The starting design was an antibody Fv against a bacterial UPF0033 domain-containing protein. It sat across a loop of the target and the helix that follows it.

Target sequence: MTTEVKIDKVLDVKGLVCPRPMVMTMNTLKTMEKGQVLHIMANDSSTKHSIPALCERSGYKLVEMKDESGSISFVIQK

Starting design: VH: EVQLVQSGPELKKPGASVKVSCKASGYTFTSYAMNWVRQAPGQGLEWMGWIIVYSGKTTYADDFKGRFVFSLDTSVSTAYLQISSLKAEDTAVYYCEREDPYSNWGQGTLVTVSS VL: DIQVTQSPSSLSASVGDRVTITCITSTDIGKELNWYQQKPGKVPKLLISGASTLQPGVPSRFSGSGSGTDFTLTISSLQPEDVATYYCLQLYDTRNTFGQGTKVEIK

Modelled complex:
Amino acid sequence: MTTEVKIDKVLDVKGLVCPRPMVMTMNTLKTMEKGQVLHIMANDSSTKHSIPALCERSGYKLVEMKDESGSISFVIQK
Amino acid sequence: EVQLVQSGPELKKPGASVKVSCKASGYTFTSYAMNWVRQAPGQGLEWMGWIIVYSGKTTYADDFKGRFVFSLDTSVSTAYLQISSLKAEDTAVYYCEREDPYSNWGQGTLVTVSS
Amino acid sequence: DIQVTQSPSSLSASVGDRVTITCITSTDIGKELNWYQQKPGKVPKLLISGASTLQPGVPSRFSGSGSGTDFTLTISSLQPEDVATYYCLQLYDTRNTFGQGTKVEIK
């Protein structure tokens, strides 16, 4: 959490439900350059499955996933 | 059970304003976005845009940027559509719809604009 | 803004006929397309989400298919209660677009 990872873009998808967070994450990463870092803030529990799955099938690095009482954050490197 | 109850029909003159309400019950209001959809008489459905209830962030379809404003009062679980400078072509039924995989619709509000 | 072209605008068919309605999108939207039914005087009802997922309580004669840009709603055996206008909705990313609608009648 307290790592000094440079965040290149932030995506806030709190208050949205499947499939919006996953699709918006996918489209945001498409606009980013290789090696850039995306920070995602969500609160739909389906994101704990869908976003890691997106990373695995697309070859993105899931640097961090945290769930703090329903506030779910992801750090993804393209 | 999820319910969206809209305010009653409105009859207005050109140039006036109207505010349609959509009161939600049966779920956590802040967990879902709210869509607004227009249907003019005898016409198809038009997506007007949405408001993410959690943050208050709005997105408007291109044809609805300007005179159309979405807002909220979370203390009473209510979403609002305000239309200013009403025109005859604003005559339509306006629906609120909860953004979710199961799609819950309000009953619609007829707004009639006539001189 | 993603354009959606729905066809036909209207159709008339006999009870028992197979009915096919299509939506074509201007860009690849994956499977992010819903189908709605609106009976006369009623609010719209979701039939199919995610191109092919049938909603609870919707008769099995309804099915959806497609991905990318070409999408189809099929009624395998048209029934009198299926008289309605049908709409597709693309809901890709942050902006939605309804198709123009298809009015289905019994001849």

Residues are numbered sequentially along each chain; H: and L: mark the binder's heavy and light chains, and unprefixed residues belong to the target. All structures and binding outcomes were computed, and none was measured.

The heavy chain covered the loop from Lys14 to Val17 with H:Tyr32, H:Trp50, H:Ile52 and H:Tyr54. The light chain lay along the helix, with L:Glu32 against Pro19 and Val23, L:Thr94 against Met24, and L:Tyr92 and L:Asp93 at Asn27. Between the chains, Arg20 formed a salt bridge with H:Glu99, rested against H:Trp50 and hydrogen-bonded to L:Asn96 and the CDR-L3 backbone. Each step was compared with the reference, the best design up to that point.

## Step 1: H:Glu99

Changing H:glutamate 99 to aspartate, in CDR-H3, improved predicted binding. The salt bridge to Arg20 survived on a side chain one carbon shorter. L:Leu91 now packed against Arg20, and L:Tyr92 gained hydrogen bonds to Asn27 and Lys30, while L:Glu32 lost Pro19 and L:Asp93 lost Asn27. The shorter acid may have seated the arginine more snugly between the chains. This design became the reference.

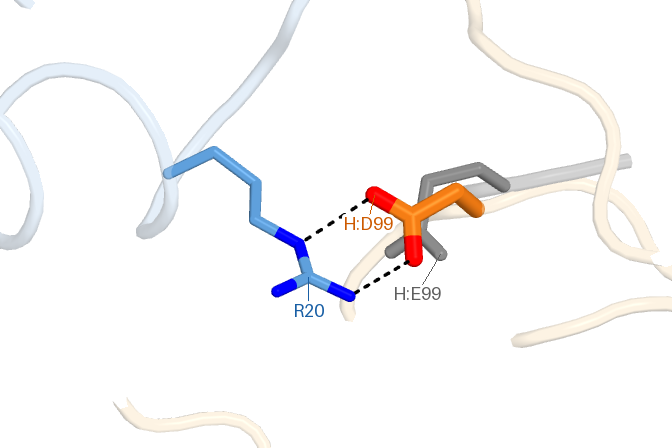
H:glutamate 99 to aspartate beside Arg20, with the old side chain gray, the new one orange and target residues blue. These views use one predicted model apiece and draw its polar contacts as dashes; some don't hold up in repeat predictions, and the text doesn't count them.

## Step 2: H:Tyr54 and L:Leu91

With H:tyrosine 54 to serine and L:leucine 91 to alanine, the design ranked far lower. The CDR-H2 tyrosine had covered Lys14 and Gly15, and the CDR-L3 leucine had flanked Arg20. Both replacements removed packing surface, but the complex could not be modelled reliably, so their contacts remained unknown.

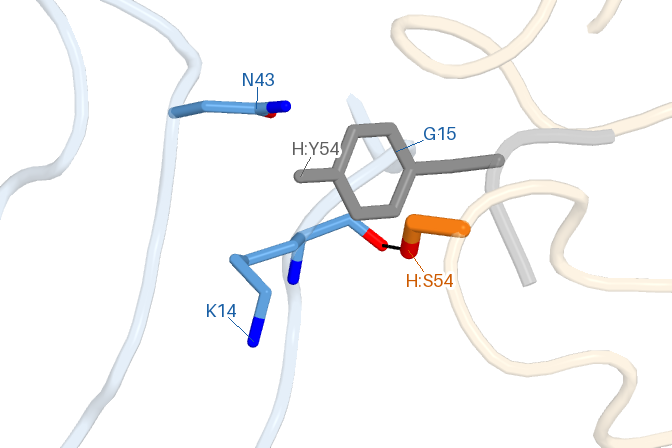
H:tyrosine 54 to serine, with Lys14, Gly15 and Asn43.

## Step 3: H:Ile52

The change of H:isoleucine 52 to leucine, in CDR-H2, sharply decreased predicted affinity. Isoleucine had touched Gly15 and Leu16, whereas leucine reached only Leu16, and L:Tyr92 lost the hydrogen bonds gained in step 1. The two side chains are equal in size, so shape probably mattered: isoleucine branches closer to the backbone, which may suit the surface at Gly15.

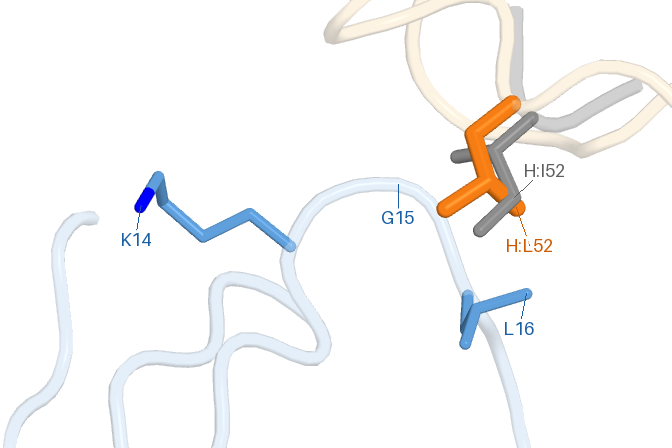
H:isoleucine 52 to leucine, with Lys14, Gly15 and Leu16.

## Step 4: H:Asp99 and L:Gly30

Combining H:aspartate 99 to glutamate with L:glycine 30 to valine weakened the modelled interaction. Glutamate kept the salt bridge, but L:Leu91 no longer packed on Arg20. The valine, at a CDR-L1 position previously clear of the target, only grazed Met26. The result agreed with step 1, although the valine may have contributed.

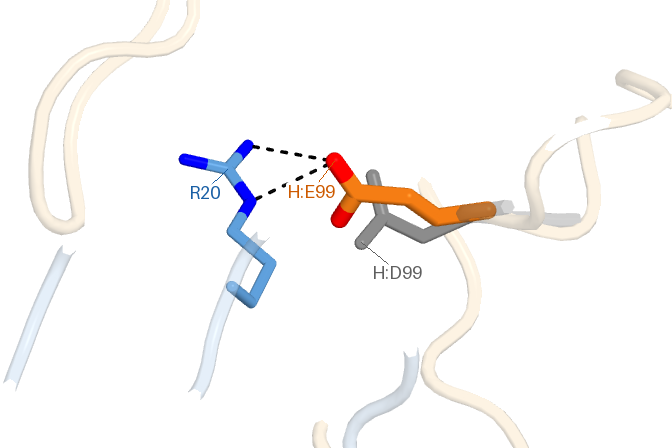
H:aspartate 99 to glutamate, beside Arg20.

## Step 5: H:Tyr54 and L:Leu91

A design carrying H:tyrosine 54 to aspartate and L:leucine 91 to phenylalanine was predicted to bind much worse. Aspartate still lay against Lys14 and Gly15, but formed no salt bridge with the lysine. Phenylalanine kept the backbone hydrogen bond to Arg20 while its packing shifted to Pro19. An unpaired charge on the loop or the looser hold on Arg20 could each have been costly.

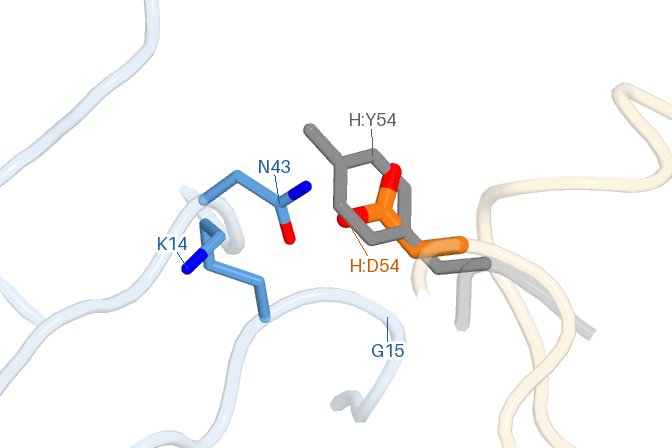
H:tyrosine 54 to aspartate, with Lys14, Gly15 and Asn43.

## Step 6: H:Ile52 and H:Asp99

Predicted binding was greatly reduced by H:isoleucine 52 to methionine together with H:aspartate 99 to glutamine. No dependable binding pose emerged. Methionine lacks the branching that had met Gly15 and Leu16, and neutral glutamine cannot form a salt bridge with Arg20, so either change was a plausible cause.

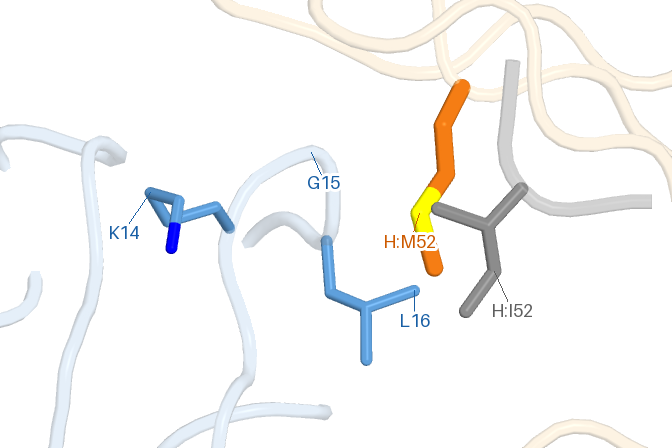
H:isoleucine 52 to methionine, with Lys14, Gly15 and Leu16.

## Step 7: H:Val53 and L:Leu91

The pairing of H:valine 53 to proline and L:leucine 91 to phenylalanine ranked lower. Neither valine nor proline held a contact from CDR-H2, and this time phenylalanine kept both the packing and the backbone hydrogen bond at Arg20. Next door, L:Tyr92 lost its side-chain hydrogen bonds to Asn27 and Lys30. Proline's rigidity or the ring's bulk may have disturbed the fit, but the contacts did not settle it.

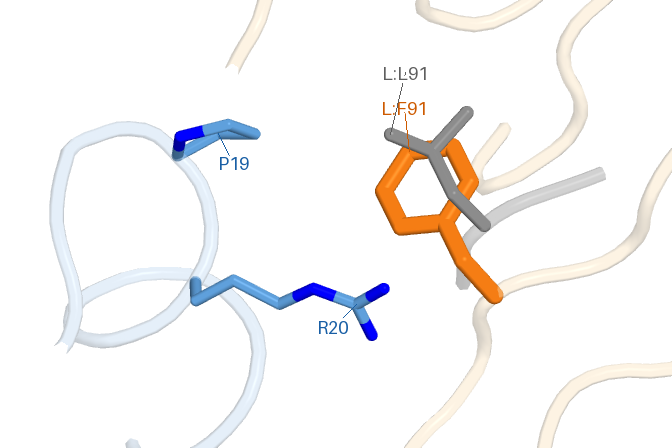
L:leucine 91 to phenylalanine, with Pro19 and Arg20.

## Step 8: L:Asp93

Predicted affinity decreased with L:aspartate 93 to serine, in CDR-L3. The backbone hydrogen bond to Arg20 remained, and the contacts offered no explanation. The negative charge may have helped at a distance, on a face carrying Arg20 and Lys30.

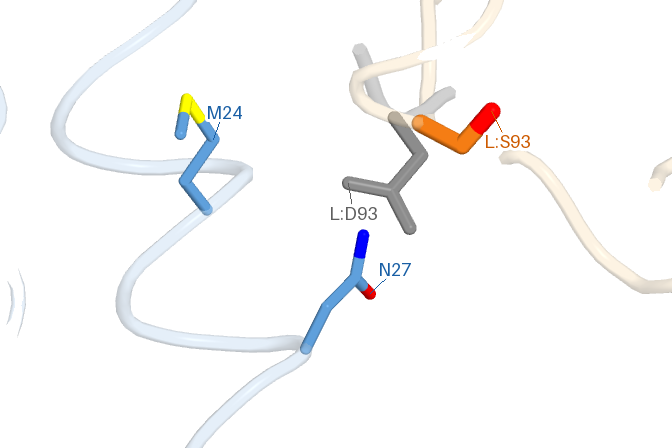
L:aspartate 93 to serine, with Met24 and Asn27.

## Step 9: L:Asp93

Changing L:aspartate 93 to phenylalanine gave a weaker modelled interaction. The ring added packing on Met24 and Asn27 and the backbone still bonded to Arg20, but L:Tyr92 lost its hydrogen bond to Lys30. A small polar residue and a large nonpolar one had now both fallen short, suggesting that the acid itself was useful.

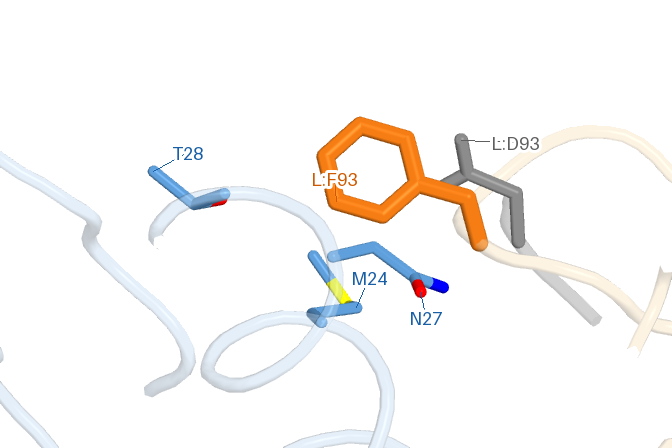
L:aspartate 93 to phenylalanine, with Met24, Asn27 and Thr28.

## Step 10: H:Tyr54 and L:Tyr92

After H:tyrosine 54 to leucine and L:tyrosine 92 to phenylalanine, predicted binding was essentially unchanged. Leucine preserved the packing on Lys14 and Gly15. Phenylalanine stayed against Asn27 from CDR-L3, without the hydrogen bonds to Asn27 and Lys30. Nonpolar packing seemed sufficient at both sites, unless opposing effects cancelled. The reference was retained.

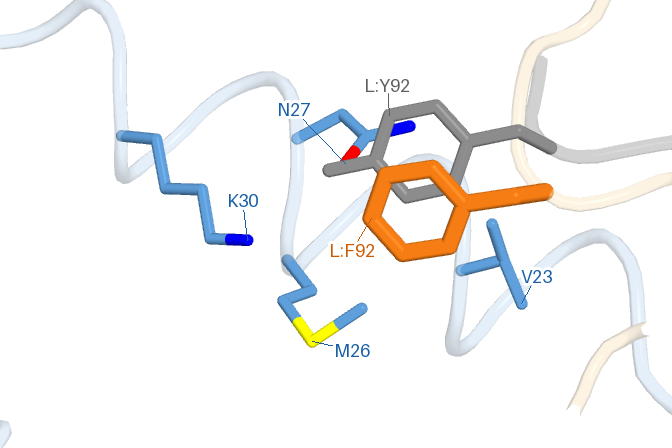
L:tyrosine 92 to phenylalanine, with Val23, Met26, Asn27 and Lys30.

## Step 11: H:Tyr32 and L:Leu91

With H:tyrosine 32 to isoleucine and L:leucine 91 to glutamine, predicted affinity decreased steeply. The CDR-H1 tyrosine had packed on Val17, whereas isoleucine only brushed Gly15 and Val17. Glutamine lost the backbone hydrogen bond and made only faint contact with Pro19 and Arg20. H:Tyr102 picked up Val17, apparently too little to offset loosening on both chains.

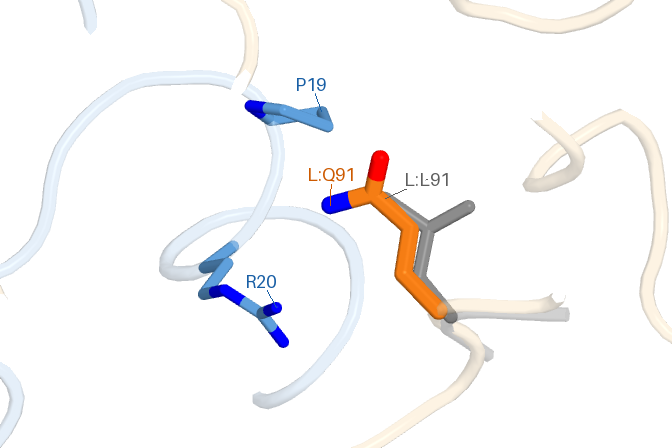
L:leucine 91 to glutamine, with Pro19 and Arg20.

## Step 12: H:Tyr32 and H:Ile52

The design with H:tyrosine 32 to phenylalanine and H:isoleucine 52 to asparagine was predicted to bind worse. Phenylalanine kept the Val17 contact. Asparagine exchanged the packing on Gly15 and Leu16 for a hydrogen bond to the Lys14 backbone. Given step 3, that exchange was the likelier cause, though it was not tested alone.

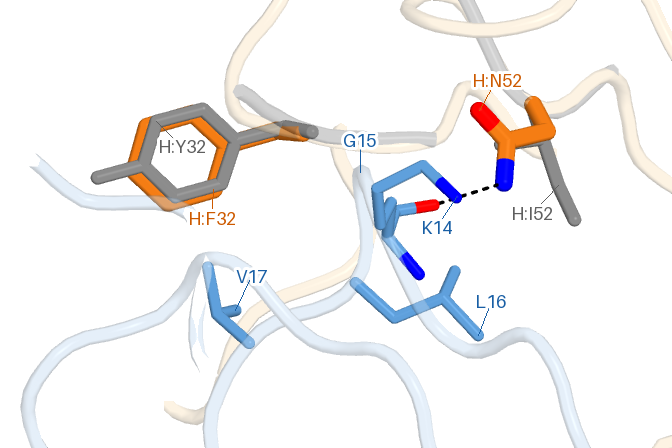
H:isoleucine 52 to asparagine and H:tyrosine 32 to phenylalanine, with Lys14, Gly15, Leu16 and Val17.

## Step 13: H:Asp99 and L:Glu32

Making H:aspartate 99 to glycine alongside L:glutamate 32 to methionine left the modelled interaction much weaker. Glycine lost hold of Arg20, and neighbouring H:Asp100 took over the salt bridge. In CDR-L1, methionine added Pro19 to the existing Val23 contact, and H:Pro101 reached Val17. However, L:Leu91 lost its Arg20 packing and L:Tyr92 its backbone bond to Asn27. The position of the acid probably mattered as well as its charge.

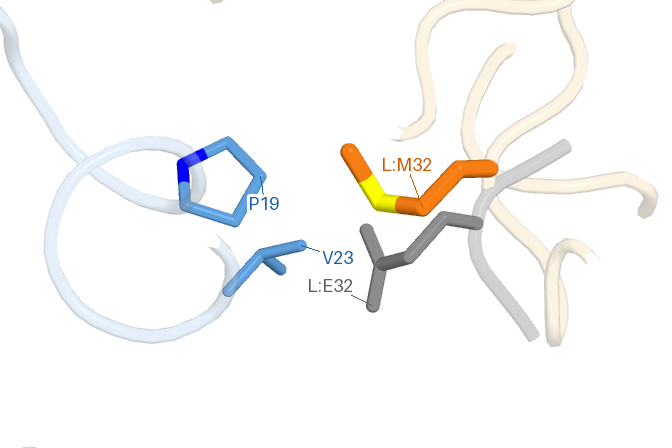
L:glutamate 32 to methionine, with Pro19 and Val23.

## Step 14: H:Ala33 and H:Trp50

Together, H:alanine 33 to threonine and H:tryptophan 50 to glutamate ranked far lower. The CDR-H1 alanine had made a backbone-to-backbone hydrogen bond with Gly15, and the CDR-H2 tryptophan had spanned Leu16 and Arg20. The new complex had no trustworthy pose. Glutamate could in principle pair with arginine but offers little surface to Leu16, and threonine may have crowded the loop.

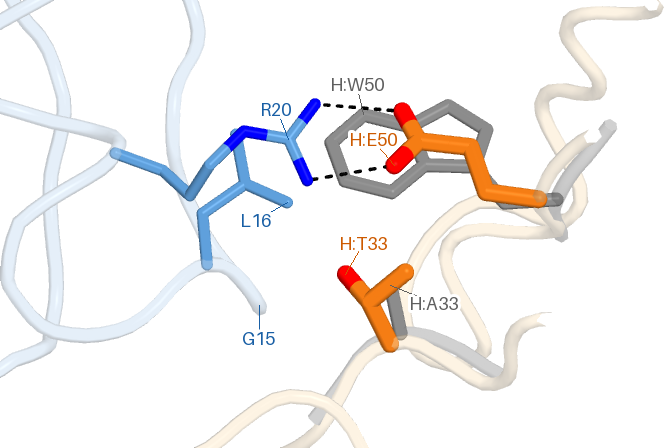
H:tryptophan 50 to glutamate and H:alanine 33 to threonine, with Gly15, Leu16 and Arg20.

## Step 15: H:Tyr102 and L:Tyr92

Predicted affinity increased with H:tyrosine 102 to serine and L:tyrosine 92 to phenylalanine. The CDR-H3 position had no stable target contact before or after. Phenylalanine gave up the hydrogen bonds to Asn27 and Lys30 but packed on Val23 as well as Asn27, and L:Glu32 regained Pro19. The same phenylalanine had been part of a neutral pair in step 10, so the gain could not be assigned to either change. Both were carried into the new reference.

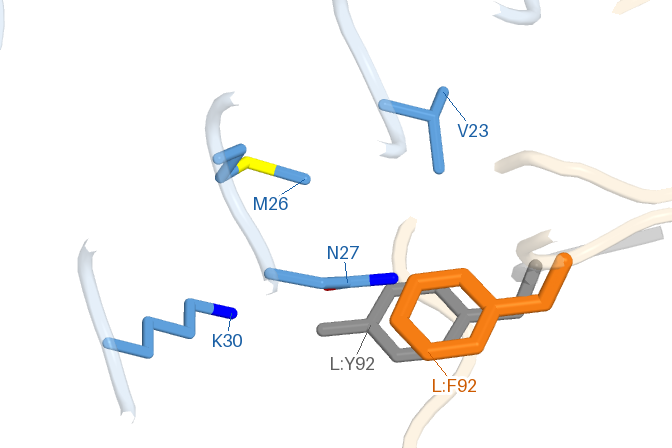
L:tyrosine 92 to phenylalanine, with Val23, Met26, Asn27 and Lys30.

## Step 16: L:Glu32 and L:Leu91

With L:glutamate 32 to tryptophan and L:leucine 91 to isoleucine, the design was predicted to bind better. Glutamate had touched Pro19 and Val23, and the broad indole extended that coverage to Met22 and Met26, a good chemical match for this nonpolar patch. Isoleucine kept the backbone hydrogen bond to Arg20 and restored packing against it.

H:Asp99 also packed on Arg20, and the backbones of L:Asp28 and L:Phe92 bonded to Lys30 and Asn27, respectively. In exchange, L:Phe92 lost Val23, L:Asp93 its bond to Arg20, and L:Thr94 its contact with Met24. Wider hydrophobic burial was a likely source of the gain, though neither change was isolated. This became the reference.

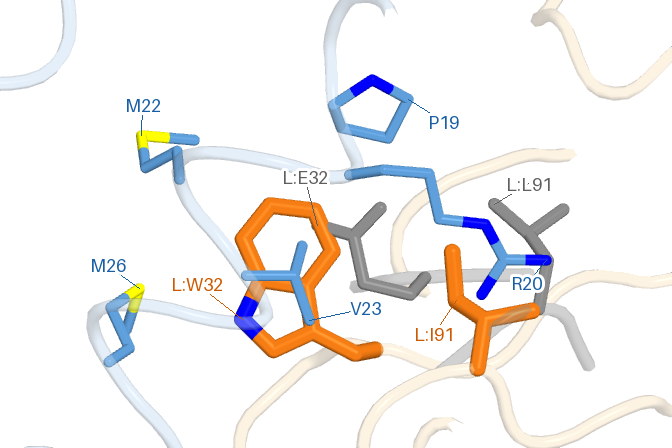
L:glutamate 32 to tryptophan and L:leucine 91 to isoleucine, with Pro19, Arg20, Met22, Val23 and Met26.

## Step 17: H:Tyr32 and H:Tyr54

Changing H:tyrosine 32 to isoleucine and H:tyrosine 54 to valine reduced predicted binding. Isoleucine still packed on Val17, but valine retained only Gly15, and L:Phe92 lost its packing on Lys30. Valine was perhaps too short to reach Lys14, as leucine had done in step 10.

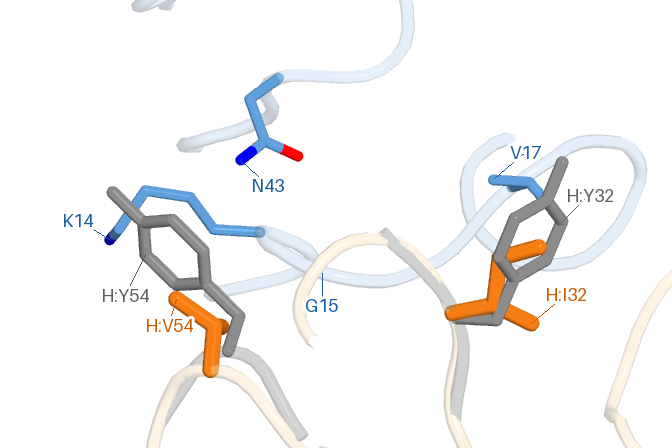
H:tyrosine 54 to valine and H:tyrosine 32 to isoleucine, with Lys14, Gly15, Val17 and Asn43.

## Step 18: H:Tyr32 and L:Phe92

The combination of H:tyrosine 32 to leucine and L:phenylalanine 92 to leucine ranked lower. H:Leu32 kept Val17. L:Leu92 still packed on Asn27 but lost the backbone bond to it and the contact with Lys30. H:Pro101 also came away from Cys18, and L:Asp28 from Lys30. The aliphatic side chains may have supported the surrounding loops less well than the rings.

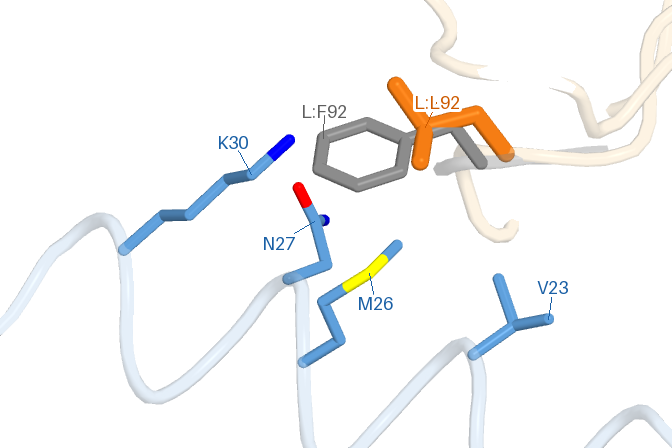
L:phenylalanine 92 to leucine, with Val23, Met26, Asn27 and Lys30.

## The resulting design

The best design came from step 16 and carried H:Asp99, H:Ser102, L:Trp32, L:Ile91 and L:Phe92. It ranked far higher than the start, and its interface was predicted with confidence.

Final design: VH: EVQLVQSGPELKKPGASVKVSCKASGYTFTSYAMNWVRQAPGQGLEWMGWIIVYSGKTTYADDFKGRFVFSLDTSVSTAYLQISSLKAEDTAVYYCERDDPSSNWGQGTLVTVSS VL: DIQVTQSPSSLSASVGDRVTITCITSTDIGKWLNWYQQKPGKVPKLLISGASTLQPGVPSRFSGSGSGTDFTLTISSLQPEDVATYYCLQIFDTRNTFGQGTKVEIK

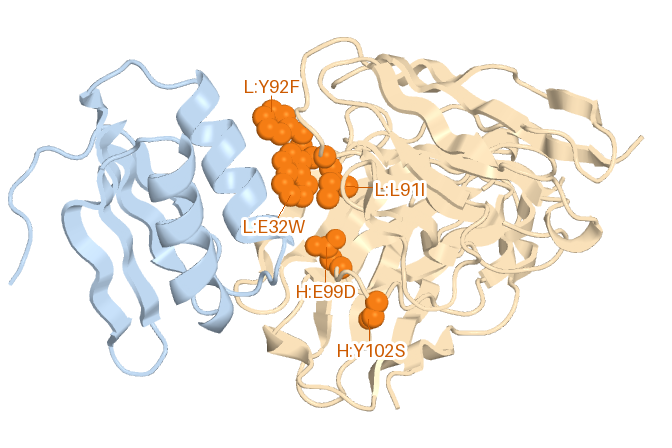
The whole final complex, with the target pale blue, the binder pale orange and the side chains that differ from the start as orange spheres.

## What the target wants

The predictions favored enclosing Arg20 between the chains, with a short acid at H:99, tryptophan at H:50, a branched aliphatic residue at L:91 and a hydrogen bond from L:Asn96. Along the helix, they favored a broad aromatic at L:32 over Pro19, Met22, Val23 and Met26, and a ring at L:92 against Asn27 and Lys30, where a hydroxyl was dispensable. Aspartate was preferred at L:93.

On the loop, they favored isoleucine at H:52 against Gly15 and Leu16, tyrosine at H:32 on Val17, and a side chain at H:54 large enough to cover Lys14 and Gly15, such as tyrosine or possibly leucine.

The predictions argued against removing the acid at H:99 or L:93, reshaping H:Ile52, and putting small or polar residues at the packing positions H:50, H:54 and L:91. Only the preferences at H:52 and L:93, and for aspartate over glutamate at H:99, rested on single changes; the rest were inferred from pairs or from contacts.